A surface that mixes opposite charges with nonpolar patches poses a double problem: a binder must cover the hydrocarbon while repaying every polar group for the water it loses. The target here, a Streptococcus protein containing a rolling circle replication initiation N-terminal domain, presented such a surface across its helices and loops. The binder was an antibody Fv with a heavy chain (HC) and a light chain (LC).

Target sequence: MDNSVMLDYLAVTIKCLAPDDVIEKILILPKDKFVLNEWGINKYQRHYAFSEIKVNFNKDWESKMGVFIELRGQGCRQYEEYMKSNVNNWVTLMKRISECHSNFTRLDIANDIFDDSLSVPLIYSYCKKQKDTMRGAVERLEKLINNKN

Starting Fv: VH: EVQLQESGPSLVKPSQTLSLTCSVTGDSINNEQISWIRKFPGNKLEYMGYINPEGRISYHPSLKSRISITRDTSKNQYYLQLNSVTTEDTATYYCASWLETVWGAGTTVTVSS VL: DIVLTQSPATLSVTPGDSVSLSCRASQSVNQALHWYQQKSHESPRLLIKYADRLASGIPSRFSGSGSGTDFTLSINSVETEDFGMYFCQQENITPETFGGGTKLEIK

This is the structural model for those sequences.
Amino acid sequence: MDNSVMLDYLAVTIKCLAPDDVIEKILILPKDKFVLNEWGINKYQRHYAFSEIKVNFNKDWESKMGVFIELRGQGCRQYEEYMKSNVNNWVTLMKRISECHSNFTRLDIANDIFDDSLSVPLIYSYCKKQKDTMRGAVERLEKLINNKN
Amino acid sequence: EVQLQESGPSLVKPSQTLSLTCSVTGDSINNEQISWIRKFPGNKLEYMGYINPEGRISYHPSLKSRISITRDTSKNQYYLQLNSVTTEDTATYYCASWLETVWGAGTTVTVSS
Amino acid sequence: DIVLTQSPATLSVTPGDSVSLSCRASQSVNQALHWYQQKSHESPRLLIKYADRLASGIPSRFSGSGSGTDFTLSINSVETEDFGMYFCQQENITPETFGGGTKLEIK
């Protein structure tokens, strides 16, 4: 299976699913690998942590803040190791996110992708379904698509 | 164009085990999250449970003691077993993909002596 | 279990009419509520996901609204292919549950 796209950063808020469901249904990760910490970052009260993968939320996650997924560089590398089981890839993750109410705050695509891939147009199409905070990511994806053509 | 097709017996006697198969074909998607849903006479729908792409399972609590959902990843097939059936288990049984939001055609199972 | 109450049970309309179907949850399901259409002898078809997101391939005459406990499916200018059953489903609290359905029929 050709998984030619790599991300260097993903930050997104999921507004329609409980934290356990974000882990199980969006990330497709085993909930029992996560440890609950009663402290968080950036106005969040708590998070589930699985090494570099963090799922942030408040006790009242149903509020406007939702459930925040942040994958920094090492988090993206960790998540990609789980993708190698052929169950999951960046394209299908973005599709799952686009199917729910979500807001992206950051999406960085690795500049050193050597393989020409149809994944970028698909990720672009899923990102365009979002109405908020996606402008920067959409512009970067459009640039990548246009430069290859 | 993911396609789902349920198969199994159309008639099962009370106290026996109902066994159904969901075959998934089409795109190269393997290890789907597959749900089992049934529709009773009178148009009531019941979500029975699911198996996710990693093999983790969730069952409706009312069925937990007699339901089993499994899969064979090499065949891209998903299985439902329901033990100790009664006439109240008469329904049309569907499998459905969570990600693709596609339902199979359904298979009607009657539980009758 | 979360109970979803759909009303009316039956709605008789003429093609071209605009209609609204109601789904009320016994407790908050946030926006984790989906709408399905099922015609006679067919499998259900997803119309609306997460309260108000139109599913791929669904005509724009369908729309959804609501959050919490009160949800509405609207059909602007009903067409002859729209007659059938409509179900809501919640995915917020396990076990996932369905409403009892609304039958949309020709007057």

All structures and outcomes below were predicted computationally, and none was tested by experiment. Numbering runs sequentially along each chain, not by an antibody scheme, and residues without an HC or LC label belong to the target. Each design was made from and compared with the baseline, the best design up to that point.

The first design combined HC R56K, HC L99E and LC D52Y, and it ranked worse. HC Arg56 had formed a salt bridge with Glu24 and lain against Pro30, HC Leu99 had rested on Lys95 and Arg96, and LC Asp52 had hydrogen-bonded to His101. The model could not place the variant reliably, so the new contacts were unknown and no single substitution could be blamed.

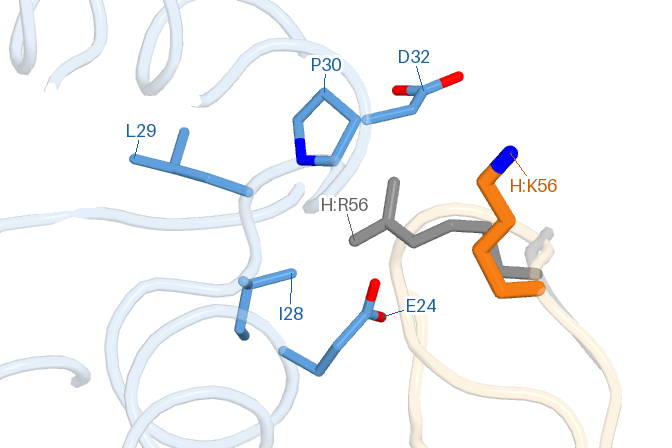
HC R56K overlaid on the earlier pose near Glu24, Pro30 and Asp32, with the old side chain gray, the new one orange and target residues blue. Dashes in these pictures mark polar contacts in a single prediction; the text counts only contacts that most of the models share.

HC L99D with LC K49L was also disfavored by the calculation, again without a dependable pose. An acid might seem a natural partner for Lys95 and Arg96, but their long hydrocarbon stems can also suit leucine. The LC substitution meanwhile removed the framework lysine that had paired with Glu99.

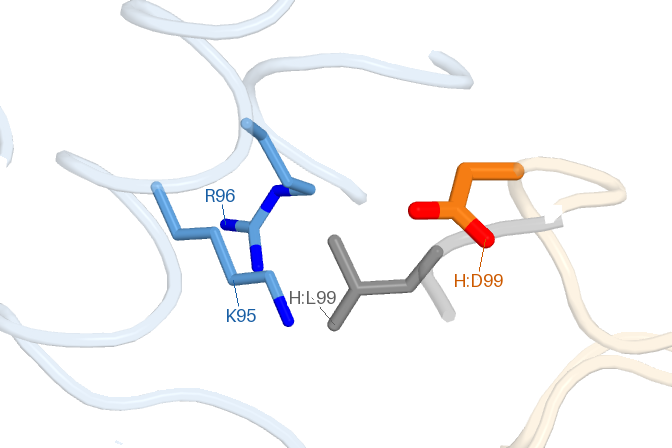
HC L99D beside Lys95 and Arg96, overlaid on the earlier pose.

A design carrying HC S28E, HC L99D and LC Y50R was less likely to bind, by the model, and its placement was uncertain. HC Ser28 had made no lasting contact, whereas LC Tyr50, in CDR-L2, had nestled against Cys16, Leu17, Glu99 and Cys100. Introducing charge at both this ring and HC Leu99 plausibly spoiled nonpolar packing.

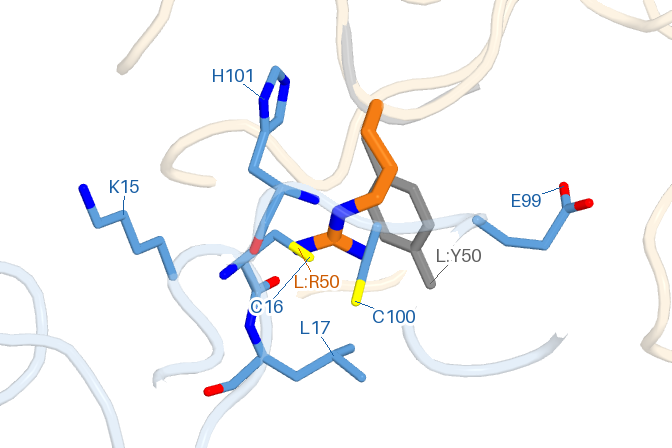
LC Y50R near Cys16, Leu17, Glu99 and Cys100, overlaid on the earlier pose.

LC A32F and LC Y50T together ranked worse and left the binding mode unresolved. LC Ala32 had only grazed Cys16, and a ring added there apparently could not make up for the one removed from LC position 50.

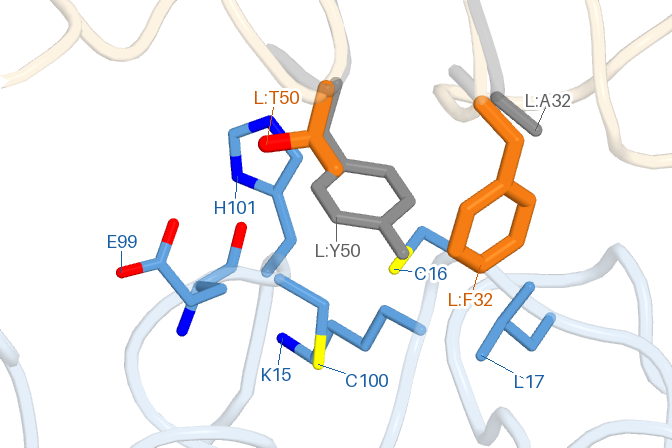
LC Y50T and LC A32F near Cys16, Leu17 and Cys100, overlaid on the earlier pose.

Pairing LC R53A with LC E96Q was disfavored as well. LC Arg53 had hydrogen-bonded to the Ser98 backbone and lain along Cys100 and His101, while LC Glu96 had formed a salt bridge with Lys25. Either loss could have mattered, and no reliable pose emerged to separate them.

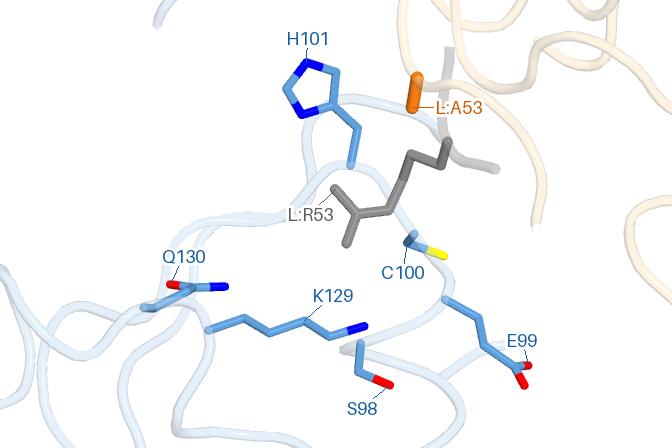
LC R53A with Ser98, Cys100 and His101.

LC Y50F, made alone, ranked better and became the baseline. Phenylalanine kept the same packing on Cys16, Leu17, Glu99 and Cys100, and its backbone still hydrogen-bonded to His101. The contacts therefore did not explain the gain, though the tyrosine hydroxyl may have been costly to bury.

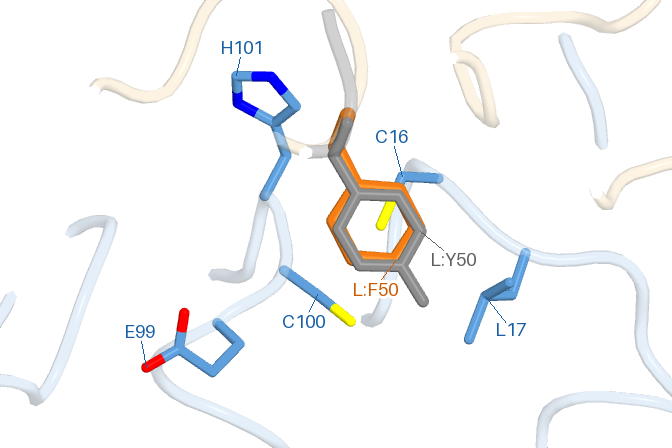
LC Y50F among Cys16, Leu17, Glu99, Cys100 and His101.

The combination of LC Q31N, LC F50L and LC R53T ranked far worse, with no trustworthy pose. All three original residues had touched His101, and each replacement was smaller. Leucine preserved the hydrophobic character of LC position 50 but not its flat face.

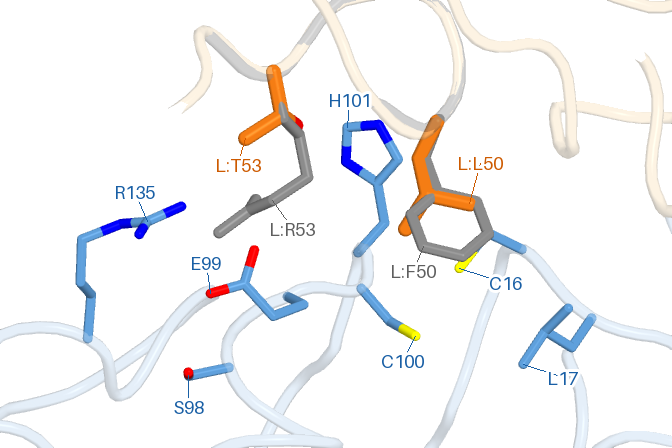
LC F50L and LC R53T near Leu17, Ser98 and His101, overlaid on the earlier pose.

With HC E54L and LC N92R, the Fv was more likely to bind, by the model, and both were carried forward. In CDR-H2, HC Glu54 had touched only Ile28, whereas leucine spread across Ile28, Leu29 and Pro30, a nonpolar stretch well matched to it. In CDR-L3, LC Asn92 had merely brushed the target, but arginine lay against Trp61 and hydrogen-bonded to its backbone. Either or both could have supplied the gain.

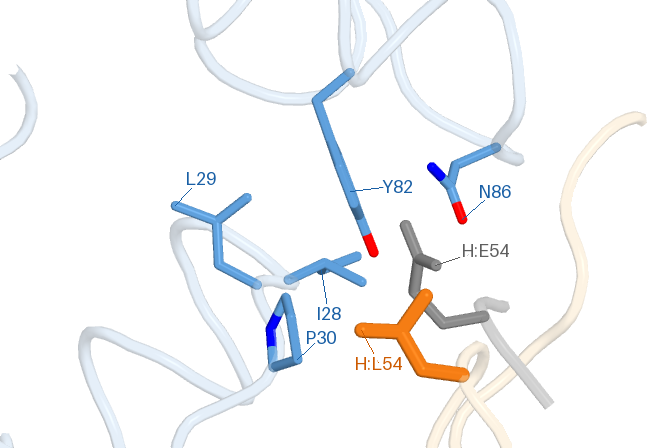
HC E54L beside Ile28, Leu29 and Pro30.

The calculation disfavored HC Y50S with LC R53N. HC Tyr50 had hydrogen-bonded to Glu24 and leaned on Lys25, and serine kept neither contact. LC Asn53 found the Glu99 backbone but gave up the arginine's hold on Ser98 and His101. The shorter side chains seemed to cover less of the target.

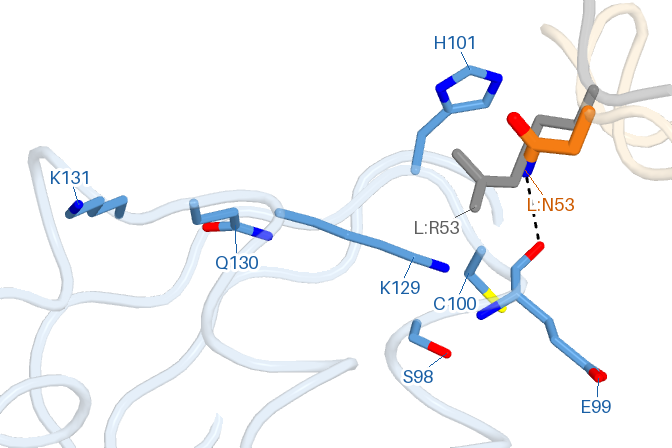
LC R53N with Ser98, Glu99 and His101.

LC F50V plus LC D52Q ranked far worse and could not be placed with confidence. Valine was probably too small to stand in for the ring, although the aspartate that had bonded to His101 was replaced too.

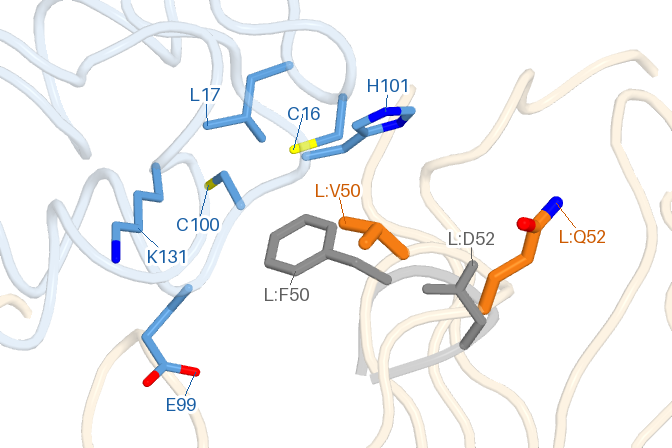
LC F50V and LC D52Q near Cys16, Leu17 and His101.

HC Q33L with HC R56W was favored by the calculation and became the baseline. HC Leu33 lay against Lys25 as the glutamine had, perhaps matching the lysine's hydrocarbon stem better. HC Trp56 gave up the salt bridge with Glu24 and settled against Asp32. These contacts did not reveal which substitution helped.

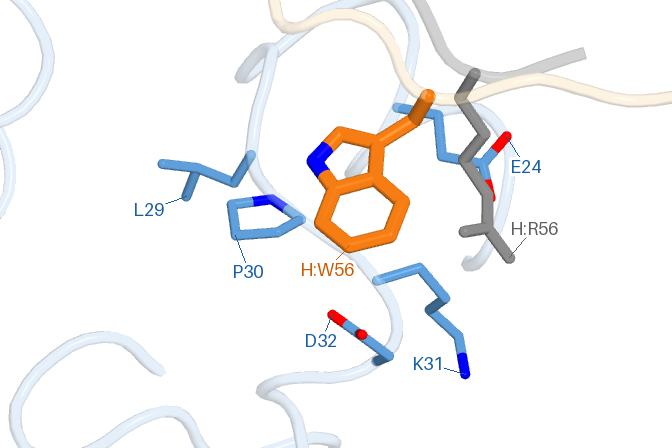
HC R56W with Glu24, Lys31 and Asp32.

The reversion HC W56R, together with LC Q31A, ranked about the same, so the baseline stood. Arginine recovered the Glu24 salt bridge and touched Lys31, while LC Ala31 lost most of the glutamine's contact with His101. The two effects may have cancelled, or both may have been small.

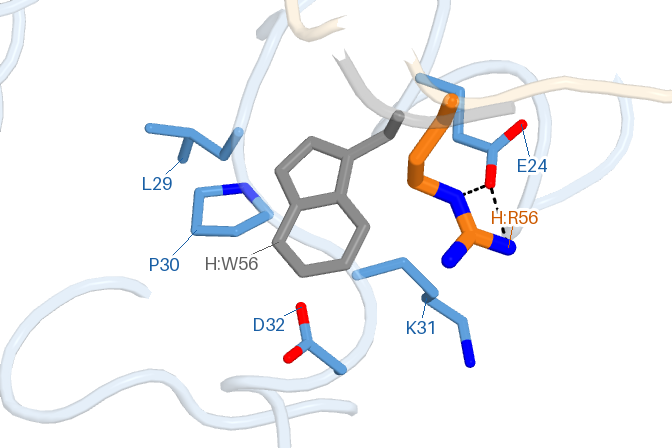
HC W56R with Glu24, Lys31 and Asp32.

LC D52V with LC R92W made binding far less likely, by the model. Valine could not keep the hydrogen bond to His101. In this baseline LC Arg92 had bonded to the backbone of Cys16 and Leu17, and tryptophan offered only packing against those residues and Trp61. Nonpolar contact was apparently a poor exchange for these bonds.

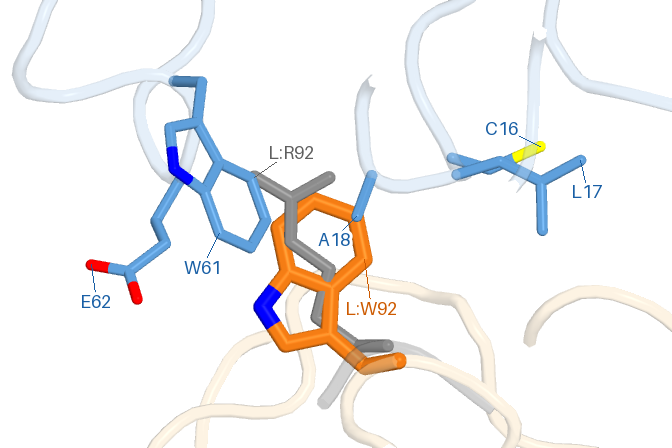
LC R92W with Cys16, Leu17 and Trp61.

A design with HC W56R, HC I57T and LC E96Y ranked better, and all three were kept. HC Arg56 now bridged both Glu24 and Asp32, while HC position 57 had no persistent contact before or after. LC Tyr96 traded the glutamate's salt bridge with Lys25 for packing on that lysine and hydrogen bonds to it and Asp21. HC Asn52 also replaced HC Tyr50 as a hydrogen-bond partner of Glu24. The tyrosine was a plausible contributor, since it also removed an acid from near Asp21, but it was never tested alone.

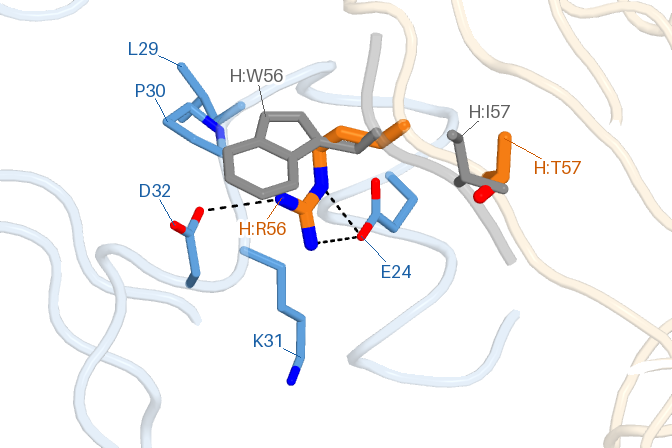
HC W56R and HC I57T with Glu24, Lys31 and Asp32.

LC D52S, LC R53V and LC R92K were jointly disfavored. Serine kept the hydrogen bond to His101, but valine lost the one to the Ser98 backbone. Lysine left Trp61 for a salt bridge with Glu62, which seemingly did not repay the two lost backbone bonds.

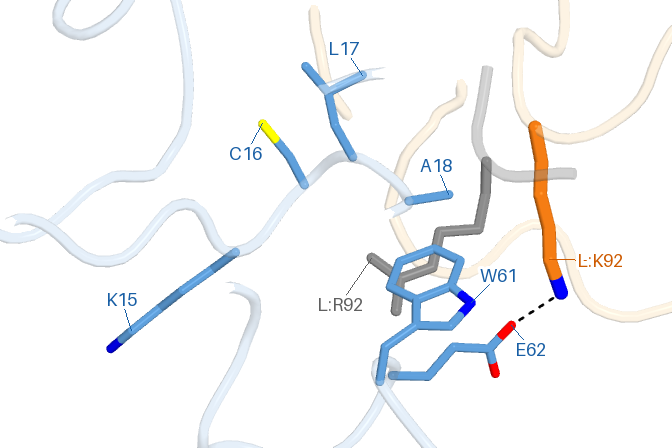
LC R92K with Trp61 and Glu62.

The single substitution LC E91M ranked far worse. LC Glu91 had rested on Leu17 and formed a salt bridge with Lys25, whereas methionine only skimmed Asp21 and Lys25. With LC Glu96 already replaced, the lysine had probably lost its remaining countercharge on the Fv. Contacts shifted elsewhere too, including the loss of the bond from LC Arg92 to Trp61.

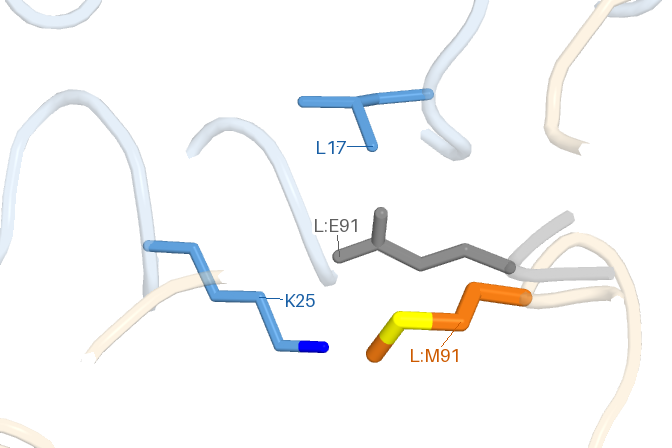
LC E91M with Leu17 and Lys25.

LC R53A with LC R92K was less likely to bind, by the model. Alanine lost the bond to Ser98 and scarcely reached His101. Lysine stayed against Trp61 and paired with Glu62, but made no backbone hydrogen bond. Again, the reach and multiple donors of arginine appeared hard to replace at one or both positions.

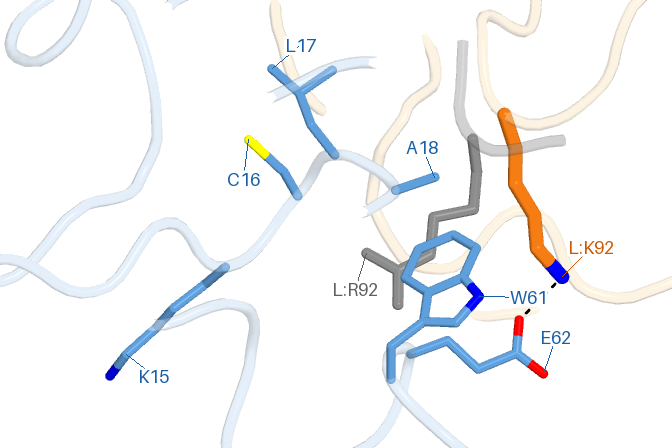
LC R92K with Trp61 and Glu62, in the design that also carried LC R53A.

The best design overall thus carried HC Q33L, E54L and I57T and LC Y50F, N92R and E96Y, with HC Arg56 restored. It ranked far better than the start, and its interface was predicted with confidence.

Final Fv: VH: EVQLQESGPSLVKPSQTLSLTCSVTGDSINNELISWIRKFPGNKLEYMGYINPLGRTSYHPSLKSRISITRDTSKNQYYLQLNSVTTEDTATYYCASWLETVWGAGTTVTVSS VL: DIVLTQSPATLSVTPGDSVSLSCRASQSVNQALHWYQQKSHESPRLLIKFADRLASGIPSRFSGSGSGTDFTLSINSVETEDFGMYFCQQERITPYTFGGGTKLEIK

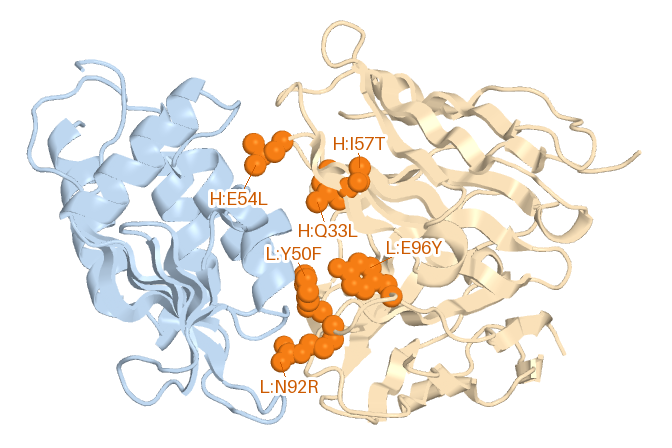
The final complex, with the target pale blue, the binder pale orange and side chains that differ from the start as orange spheres.

For this target, the predictions favored an acid at LC 91 opposite Lys25 and phenylalanine at LC 50 against Cys16, Leu17 and Cys100, the two preferences isolated by single substitutions. Less directly, they favored leucine at HC 54 over Ile28 to Pro30, and HC Leu33 and LC Tyr96 around Lys25. They also supported arginines at LC 53 and LC 92 to reach the target backbone, a small hydrogen-bonding residue at LC 52 for His101, and leucine at HC 99 along Lys95 and Arg96. HC 56 tolerated tryptophan, though arginine could engage both Glu24 and Asp32.

The clearest change to avoid, by the model, was loss of the acid at LC 91. Designs with a nonaromatic residue at LC 50, an acid at HC 99 or a replacement for either of those LC arginines were also consistently disfavored, although these substitutions always came with others.